# Weighing Replacements in a FluC Minibinder

The target is the fluoride-specific ion channel FluC from a Planctomycetota bacterium.

Target sequence: MVKDLISVGLGGALGAMARYLVGHLAQRFLGTGFPWGTLAANISGCFLIGLAYGLLQTAEASTPRLFIIVGVLGGFTTFSAFGYETLDLLKENGAGLAAANIGLQIAAGLSAVWLGQALSKTL

Starting binder sequence: DLKEKLEELRKENIEQIKKEIKELKEVIENAYGMSPETVVASVTSIIFMMIYHTINLVIIKDLLKELD

Here is the predicted structure of the unmutated complex.
């Protein structure tokens, strides 16, 4: 129990820090008009979690996965930032961009999970 | 001939993904000597390349299914 909580916590810290840096880089190179950082983090995190779950089931998992799945990927992806940024887009830029963010996050995120799982079955 | 080309392309995409997994492992193992921004940018870029190659594999699988 304590060992599991420490693993989740350390993974979560690393994941959240990585997400912050993705956001910073996206803001620097892609601008502030659209939340590209959150989109990139969620798409890549969704792909990785689809891959991780598929591989762990196939590998007859004897290896603890709390650090990666619950910790790192849990901290790296974010629904709360997506939600707030969608509201901010609606207020600042209008319904068009807010709808685009909703559509992209949902469609690309779910597609990324399916692709990650599909890749795990190929490997 | 078309089927043979598709099988070859499928193998090439699988090999690219294996290479990308190796690169990801190397970035993580050598992260200590890199700036945090460089590590995150590298990891994220590699993952999107893996997504690209995985999309290709799905398309190739569908095309091969139609040739059978």
């Amino acid at each position: 129990m304590v060992k599991d909580l420490i693993s989740v916590g350390l993974g979560g810290a690393l994941g959240a820090m990585a997400r912050y840096l993705v956001g910073h880089l996206a803001q620097r190179f892609l601008g502030t008009g659209f939340p590209w950082g959150t989109l990139a983090a969620n798409i890549s995190g969704c792909f990785l979690i689809g891959l991780a779950y598929g591989l762990l089931q196939t590998a007859e998992a004897s290896t603890p996965r709390l650090f990666i799945i619950v910790g790192v990927l849990g901290g790296f992806t974010t629904f709360s930032a997506f939600g707030y940024e969608t509201l901010d887009l609606l207020k600042e830029n209008g319904a068009g961009l807010a709808a685009a963010n909703i559509g992209l996050q949902i469609a690309a995120g779910l597609s990324a999970v399916w692709l990650g799982q599909a890749l795990s079955k190929t490997l | 001939d078309l089927k043979e080309k598709l099988e070859e392309l499928r193998k090439e995409n699988i090999e690219q993904i294996k290479k990308e997994i190796k690169e990801l492992k190397e970035v993580i193992e050598n992260a200590y000597g890199m700036s945090p921004e460089t590590v995150v940018a590298s990891v994220t870029s590699i993952i999107f390349m893996m997504i690209y190659h995985t999309i290709n594999l799905v398309i190739i699988k569908d095309l091969l299914k139609e040739l059978d």

Every structure and binding outcome here is a computed prediction, not a measurement.

## Variant 1

Is Lys18→Arg in the binder a gain-of-affinity replacement?

Prediction: Yes, predicted affinity improves. Position 18 lies in the binder's first helix, where neither lysine nor arginine makes lasting contact with the target. Both are positively charged, and the contacts do not explain the gain. Arg18 is carried forward.

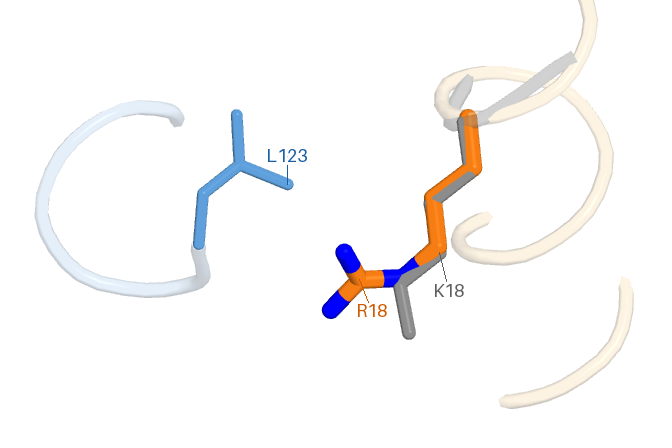
Lys18→Arg near target Leu123, with the old side chain gray, the new one orange and the target blue. Only one of the repeated predictions is pictured each time, with dashes for its possible hydrogen bonds; a bond that most other predictions lack is treated as absent in the text.

## Variant 2

If we make Thr44→Leu, do we lose affinity?

Prediction: No, we gain a great deal of modelled affinity. Thr44, in the binder's second helix, only grazes target Val22, whereas leucine settles against it. A longer, wholly nonpolar side chain probably fills this greasy spot better than a short one bearing a hydroxyl. Leu44 is kept.

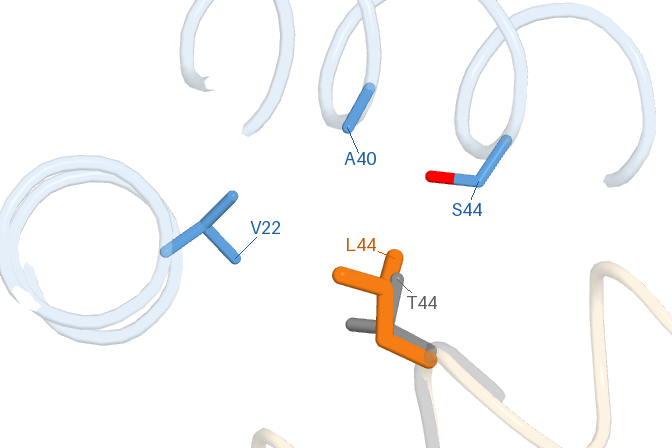
Thr44→Leu with target Val22, Ala40 and Ser44.

## Variant 3

For binding to the target, is Ile51→Met an upgrade or a downgrade?

Prediction: Neither; it is computed to be a sideways move. Ile51, in the binder's second helix, rests on target Phe47. Methionine also reaches target Ile43, but binder Thr54 loses its contact with target Phe47. The gain and loss may cancel, and Ile51 stays.

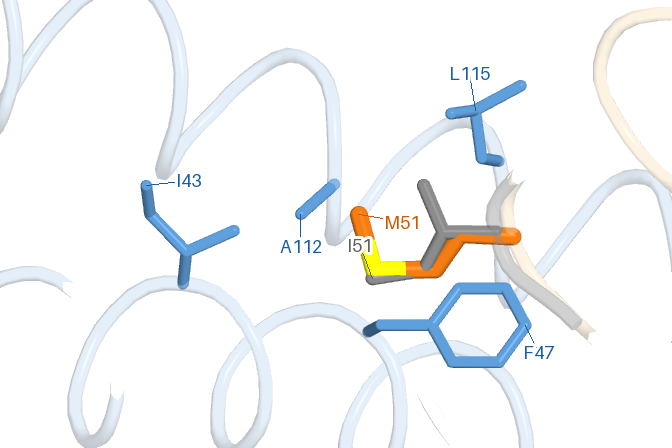
Ile51→Met with target Ile43, Phe47, Ala112 and Leu115.

## Variant 4

Does Met50→Phe/Thr54→Trp bind more tightly or more loosely than the best design so far?

Prediction: It is expected to bind far more loosely. In the binder's second helix, Met50 lies against target Phe47, and Thr54 against target Phe47, Leu115 and Leu119. The variant has no reliable modelled placement. Rigid aromatic rings may crowd this patch, though neither replacement can be blamed individually. Both are dropped.

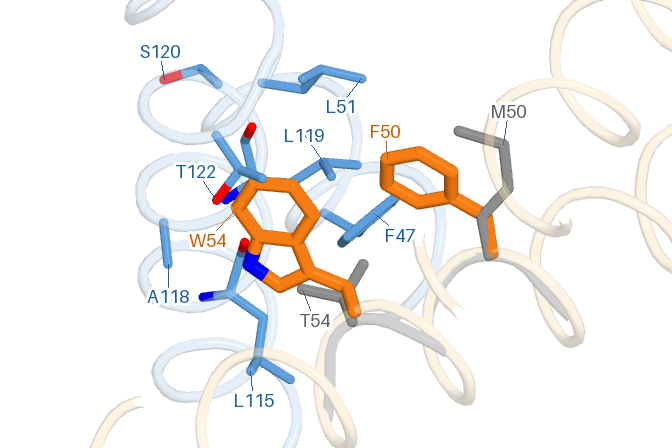
Met50→Phe/Thr54→Trp laid onto the earlier design's pose, with target residues including Phe47, Leu115 and Leu119.

## Variant 5

Does Glu37→Leu/Val58→Asp leave binding intact?

Prediction: No, it severely impairs predicted binding. Toward opposite ends of the binder's second helix, Glu37 meets target Leu25 and Val58 meets target Trp114. The variant cannot be placed with confidence, so its contacts are unknown. Putting a charge beside tryptophan may be costly, as may removing the glutamate, but the effects cannot be separated. Neither replacement is kept.

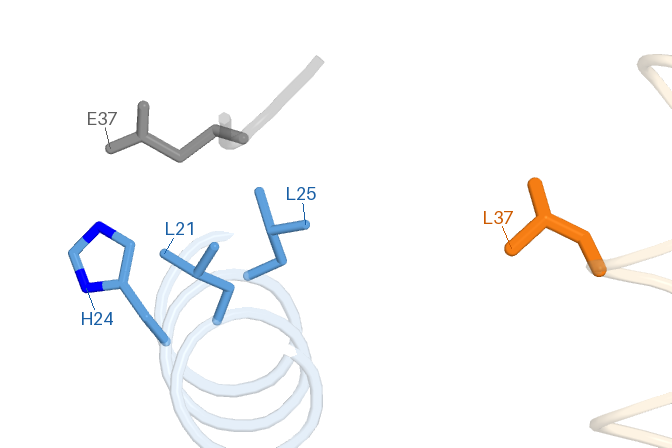
Glu37→Leu laid onto the earlier design's pose, with target Leu21, His24 and Leu25.

## Variant 6

Is Phe48→Val a gain-of-affinity replacement?

Prediction: No, it reduces computed affinity. Phe48, midway along the binder's second helix, covers target Ala40, Ile43 and Ser44. Valine holds no stable contact with the target. It is still hydrophobic but probably too short to reach this surface, and Phe48 stays.

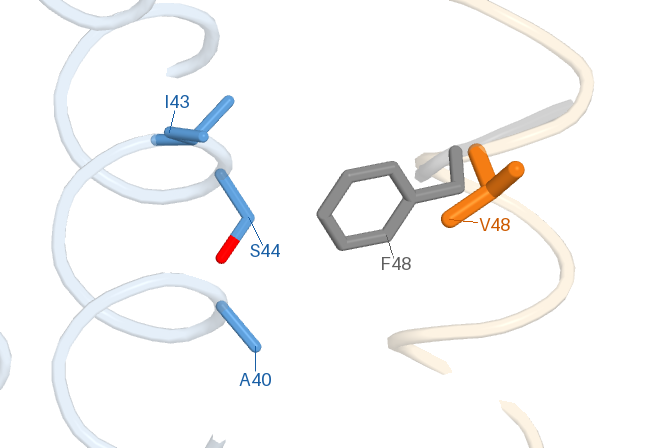
Phe48→Val with target Ala40, Ile43 and Ser44.

## Variant 7

If we make Leu44→Asp, do we lose affinity?

Prediction: Yes, predicted affinity falls steeply. Aspartate trades leucine's packing against target Val22 for a hydrogen bond to target Ser44, and binder Phe48 loses its contact with that serine. The bond probably cannot repay the cost of burying a charge in largely nonpolar surroundings. Leu44 remains.

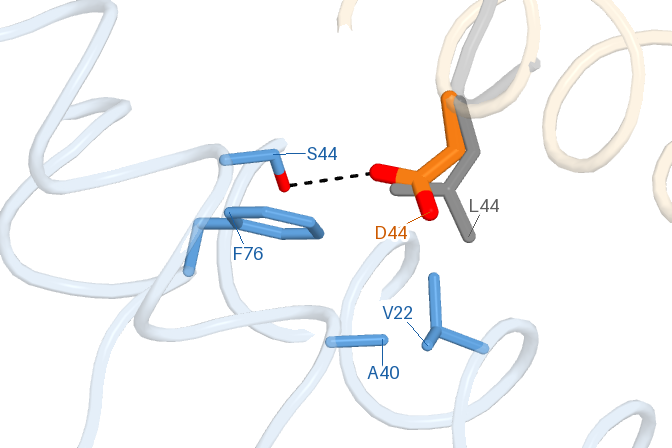
Leu44→Asp with target Val22, Ala40, Ser44 and Phe76.

## Variant 8

For binding to the target, is Leu57→Val an upgrade or a downgrade?

Prediction: Neither; modelled binding is about the same. Leu57, late in the binder's second helix, only brushes target Leu119 and Thr122, and valine still brushes Thr122. There seems to be little packing to lose by shortening this side chain. The replacement is not adopted.

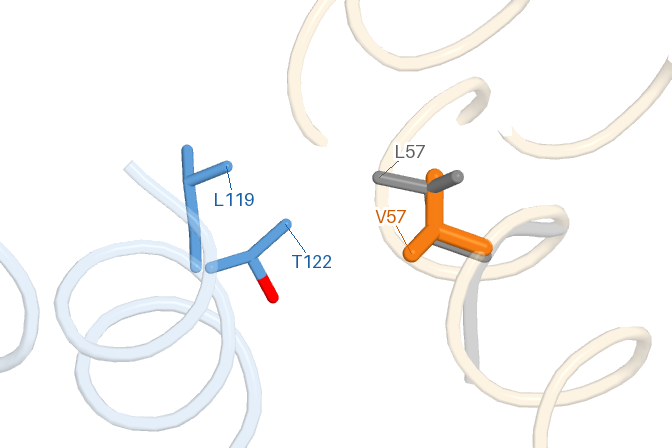
Leu57→Val with target Leu119 and Thr122.

## Variant 9

Does Ile47→Lys bind more tightly or more loosely than the best design so far?

Prediction: Much looser binding is expected. Ile47, in the middle of the binder's second helix, nestles against target Ser44 and Leu48. With lysine, no trustworthy arrangement of the complex emerges. A likely reason is that its charged tip would have to shed water with no opposite charge to meet. Ile47 stays.

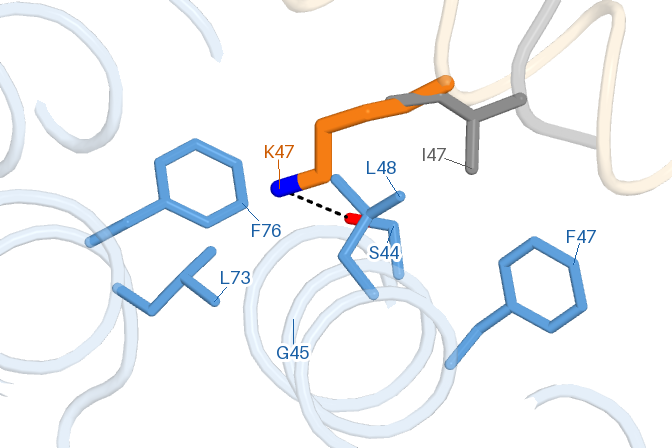
Ile47→Lys with target residues including Ser44, Phe47, Leu48 and Phe76.

## Variant 10

Does Glu37→Ala/Phe48→Ile leave binding intact?

Prediction: No, computed binding is greatly impaired. Alanine only skims target Leu25, against which binder Glu37 packs, and isoleucine gives up the ring's contacts with target Ala40, Ile43 and Ser44. Both smaller side chains leave target surface uncovered, which may account for the loss, though their shares are unknown. Both are discarded.

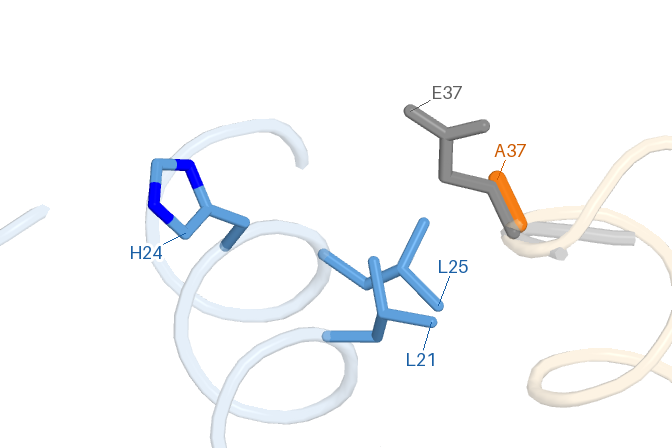
Glu37→Ala with target Leu21, His24 and Leu25.

## Variant 11

Is Val40→Trp a gain-of-affinity replacement?

Prediction: No, it sharply reduces predicted affinity. Val40, early in the binder's second helix, fits among target Ala18, Leu21 and Val22. Tryptophan keeps Ala18 and Leu21 but loses Val22. Binder Pro36 now meets target Leu21, while binder Phe48 loses target Ala40 and Ser44. This suggests that the bulky ring shifts the helix out of its seat. Val40 remains.

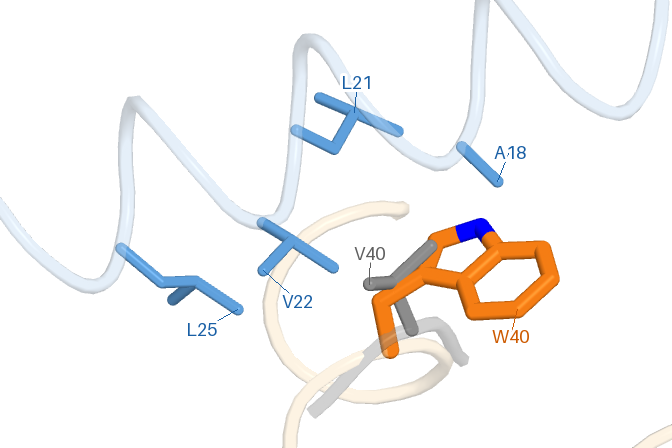
Val40→Trp with target Ala18, Leu21, Val22 and Leu25.

## Variant 12

If we make Leu57→Tyr, do we lose affinity?

Prediction: Yes, modelled affinity falls. Leucine has only glancing contact with target Leu119 and Thr122, while tyrosine presses against Thr122 and hydrogen-bonds to it. These added contacts do not explain the loss, although a large ring with a polar tip may fit poorly here. Tyrosine is not kept.

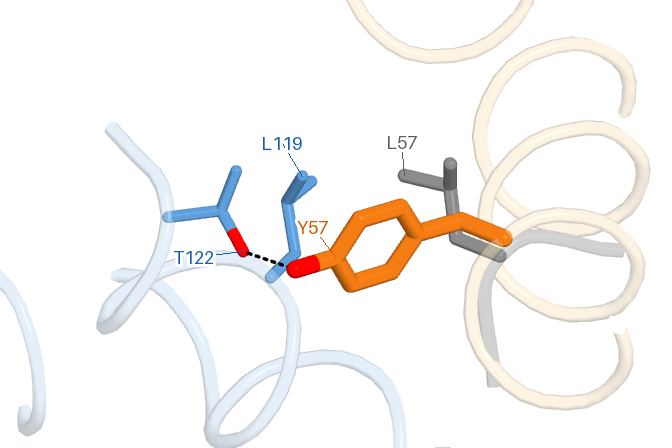
Leu57→Tyr with target Leu119 and Thr122.

## Variant 13

For binding to the target, is Phe48→Leu an upgrade or a downgrade?

Prediction: A downgrade in expected binding. Like valine and isoleucine, leucine fails to maintain the contacts with target Ala40, Ile43 and Ser44. Hydrophobicity alone appears insufficient, and the reach and flat face of the ring probably matter. The binder keeps Phe48.

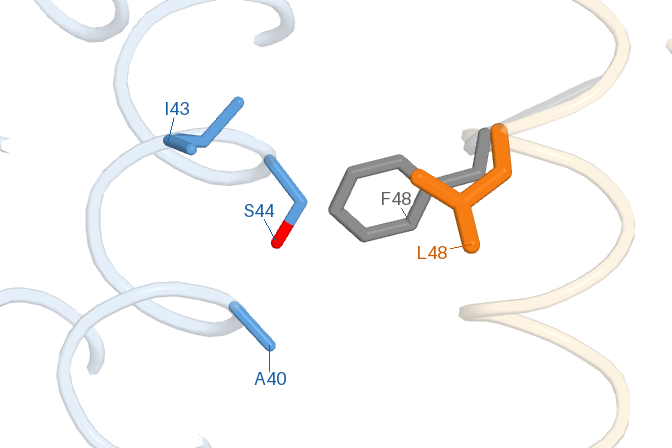
Phe48→Leu with target Ala40, Ile43 and Ser44.

## Variant 14

Does Ile47→His/Ile51→Leu bind more tightly or more loosely than the best design so far?

Prediction: It is predicted to bind far more loosely. Binder Ile47 sits against target Ser44 and Leu48, and binder Ile51 against target Phe47. Where the variant would sit is uncertain. Polar histidine is the bigger chemical departure and a plausible cause, but neither replacement is tested alone. Both isoleucines stay.

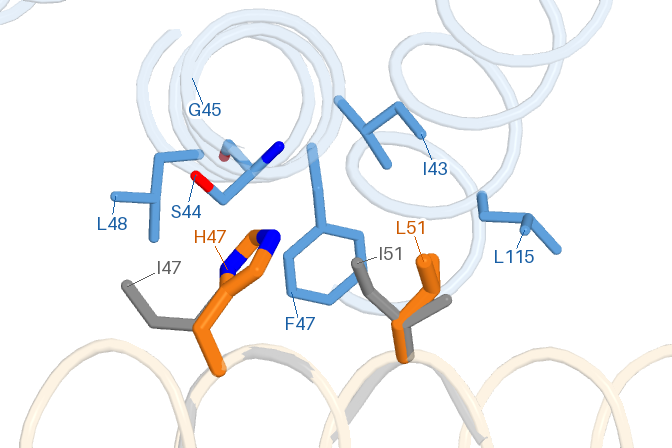
Ile47→His/Ile51→Leu laid onto the earlier design's pose, with target residues including Ser44, Phe47 and Leu48.

## Variant 15

Does Phe48→Asn leave binding intact?

Prediction: No, modelled binding suffers badly. In place of the ring's fit against target Ala40, Ile43 and Ser44, there is no dependable bound structure. Asparagine is both smaller and polar, which may be why it fares worse than valine or leucine. The replacement is dropped.

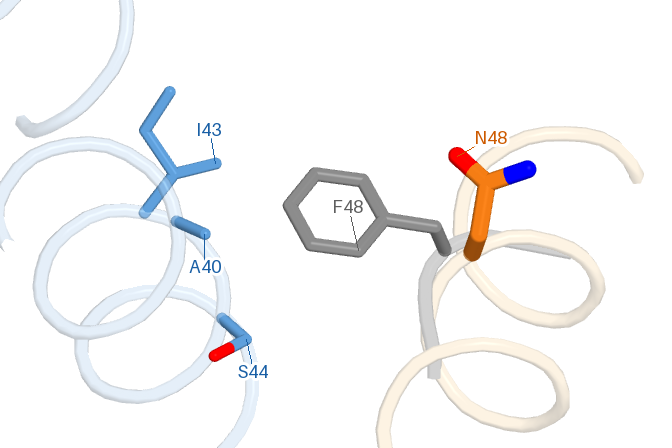
Phe48→Asn with target Ala40, Ile43 and Ser44.

## Variant 16

Is Gly33→Asp a gain-of-affinity replacement?

Prediction: No, predicted affinity is essentially unchanged. Position 33 lies at the end of the binder's first helix, and neither residue consistently engages the target. The charge is probably tolerated because it lies outside the interface. Gly33 stays.

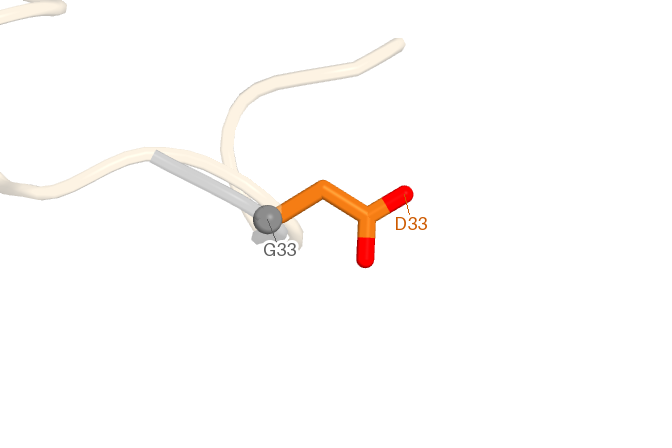
Gly33→Asp, with no target residue close enough to be drawn.

## Variant 17

If we make Ile17→Ala/Leu57→Ile, do we lose affinity?

Prediction: No, we gain computed affinity. In the binder's first helix, Ala17 rests against target Leu119, as Ile17 does. Binder Ile57, like leucine, lightly touches target Leu119 and Thr122. The unchanged contacts leave the gain unexplained, and neither replacement can take the credit alone. Both are carried forward.

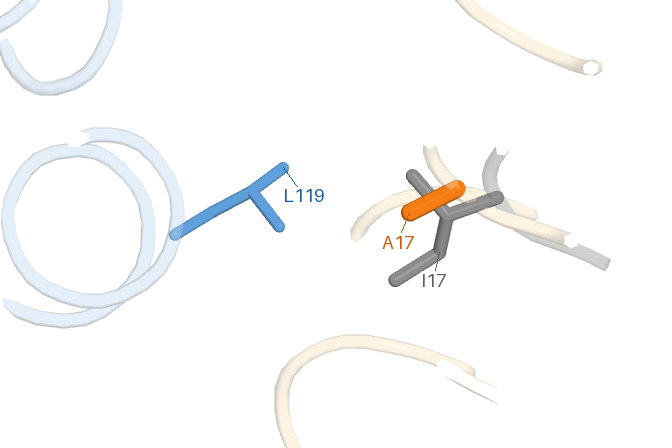
Ile17→Ala with target Leu119.

## Variant 18

For binding to the target, is Arg10→Glu an upgrade or a downgrade?

Prediction: A downgrade in modelled binding. Arg10, in the binder's first helix, just reaches target Thr122, while glutamate makes no persistent contact. So faint a contact hardly explains the loss; the charge reversal may also matter. Arg10 remains.

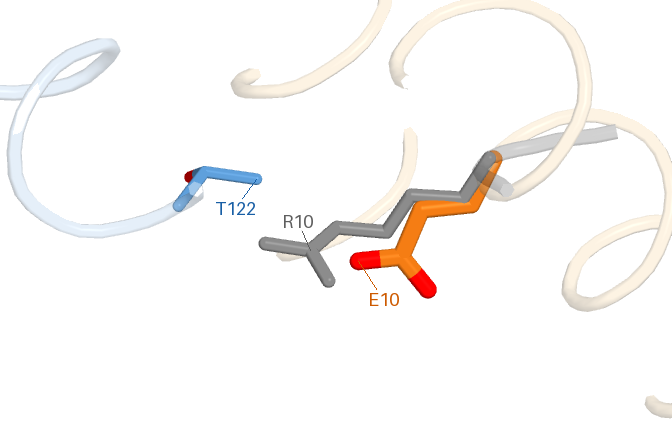
Arg10→Glu with target Thr122.

## Variant 19

Does Leu44→His leave binding intact?

Prediction: No, predicted binding is much weaker. Histidine gives up leucine's contact with target Val22, lies against target Ala40 and Ser44, and hydrogen-bonds to the serine. As with aspartate, a polar bond seems a poor exchange for nonpolar packing on Val22. Leu44 stays.

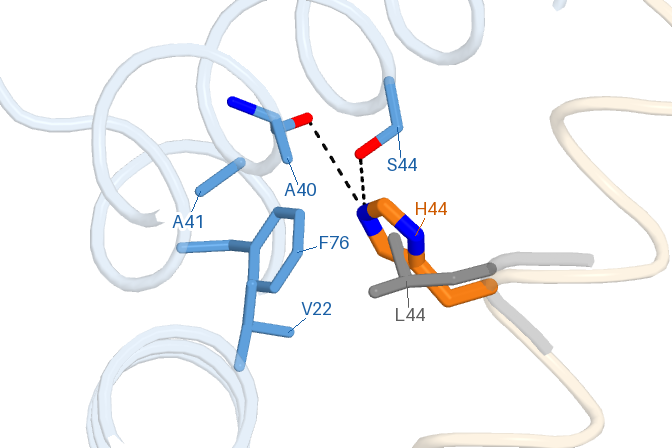
Leu44→His with target Val22, Ala40, Ala41, Ser44 and Phe76.

## What this target wants from a binder

The best design overall is variant 17, which differs from the start by Ile17→Ala/Lys18→Arg/Thr44→Leu/Leu57→Ile. It is predicted to bind far better than the starting design, and its interface is modelled with confidence.

Final binder sequence: DLKEKLEELRKENIEQARKEIKELKEVIENAYGMSPETVVASVLSIIFMMIYHTINIVIIKDLLKELD

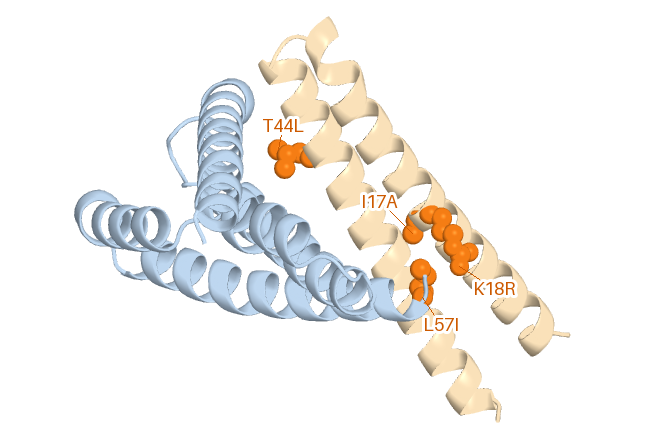
The whole final complex, with the target pale blue, the binder pale orange and the side chains that differ from the start as orange spheres.

The predictions favor a largely nonpolar face along the binder's second helix, with each side chain sized to its site. Position 40 suits a compact valine against target Ala18, Leu21, Val22 and Leu25. Position 44 favors leucine against target Val22, the replacement with the largest predicted gain. Position 47 suits uncharged isoleucine against target Ser44 and Leu48, and position 48 favors phenylalanine over smaller side chains against target Ala40 and Ile43.

Farther along, binder Met50, Ile51, Thr54 and Ile55 cover the patch formed by target Phe47, Leu115 and Leu119, with methionine about as good as isoleucine at position 51. At the other end, binder Glu37 lies against target Leu25, hydrogen-bonds to target His24 and forms a salt bridge with target Arg28, though its value is never tested alone.

From the binder's first helix, Ile14, Ala17 and Ile21 meet target Thr122, Leu119 and Leu123, respectively. The predictions also favor arginine at binder positions 10 and 18, and Ala17 paired with Ile57, for reasons the contacts do not reveal.

The predictions argue against charged or polar side chains at binder positions 44, 47 and 48, and against bulky rings at 40, at 57, or at 50 and 54 together. They also caution against judging a replacement by a new hydrogen bond: those formed at positions 44 and 57 all come with weaker predicted binding.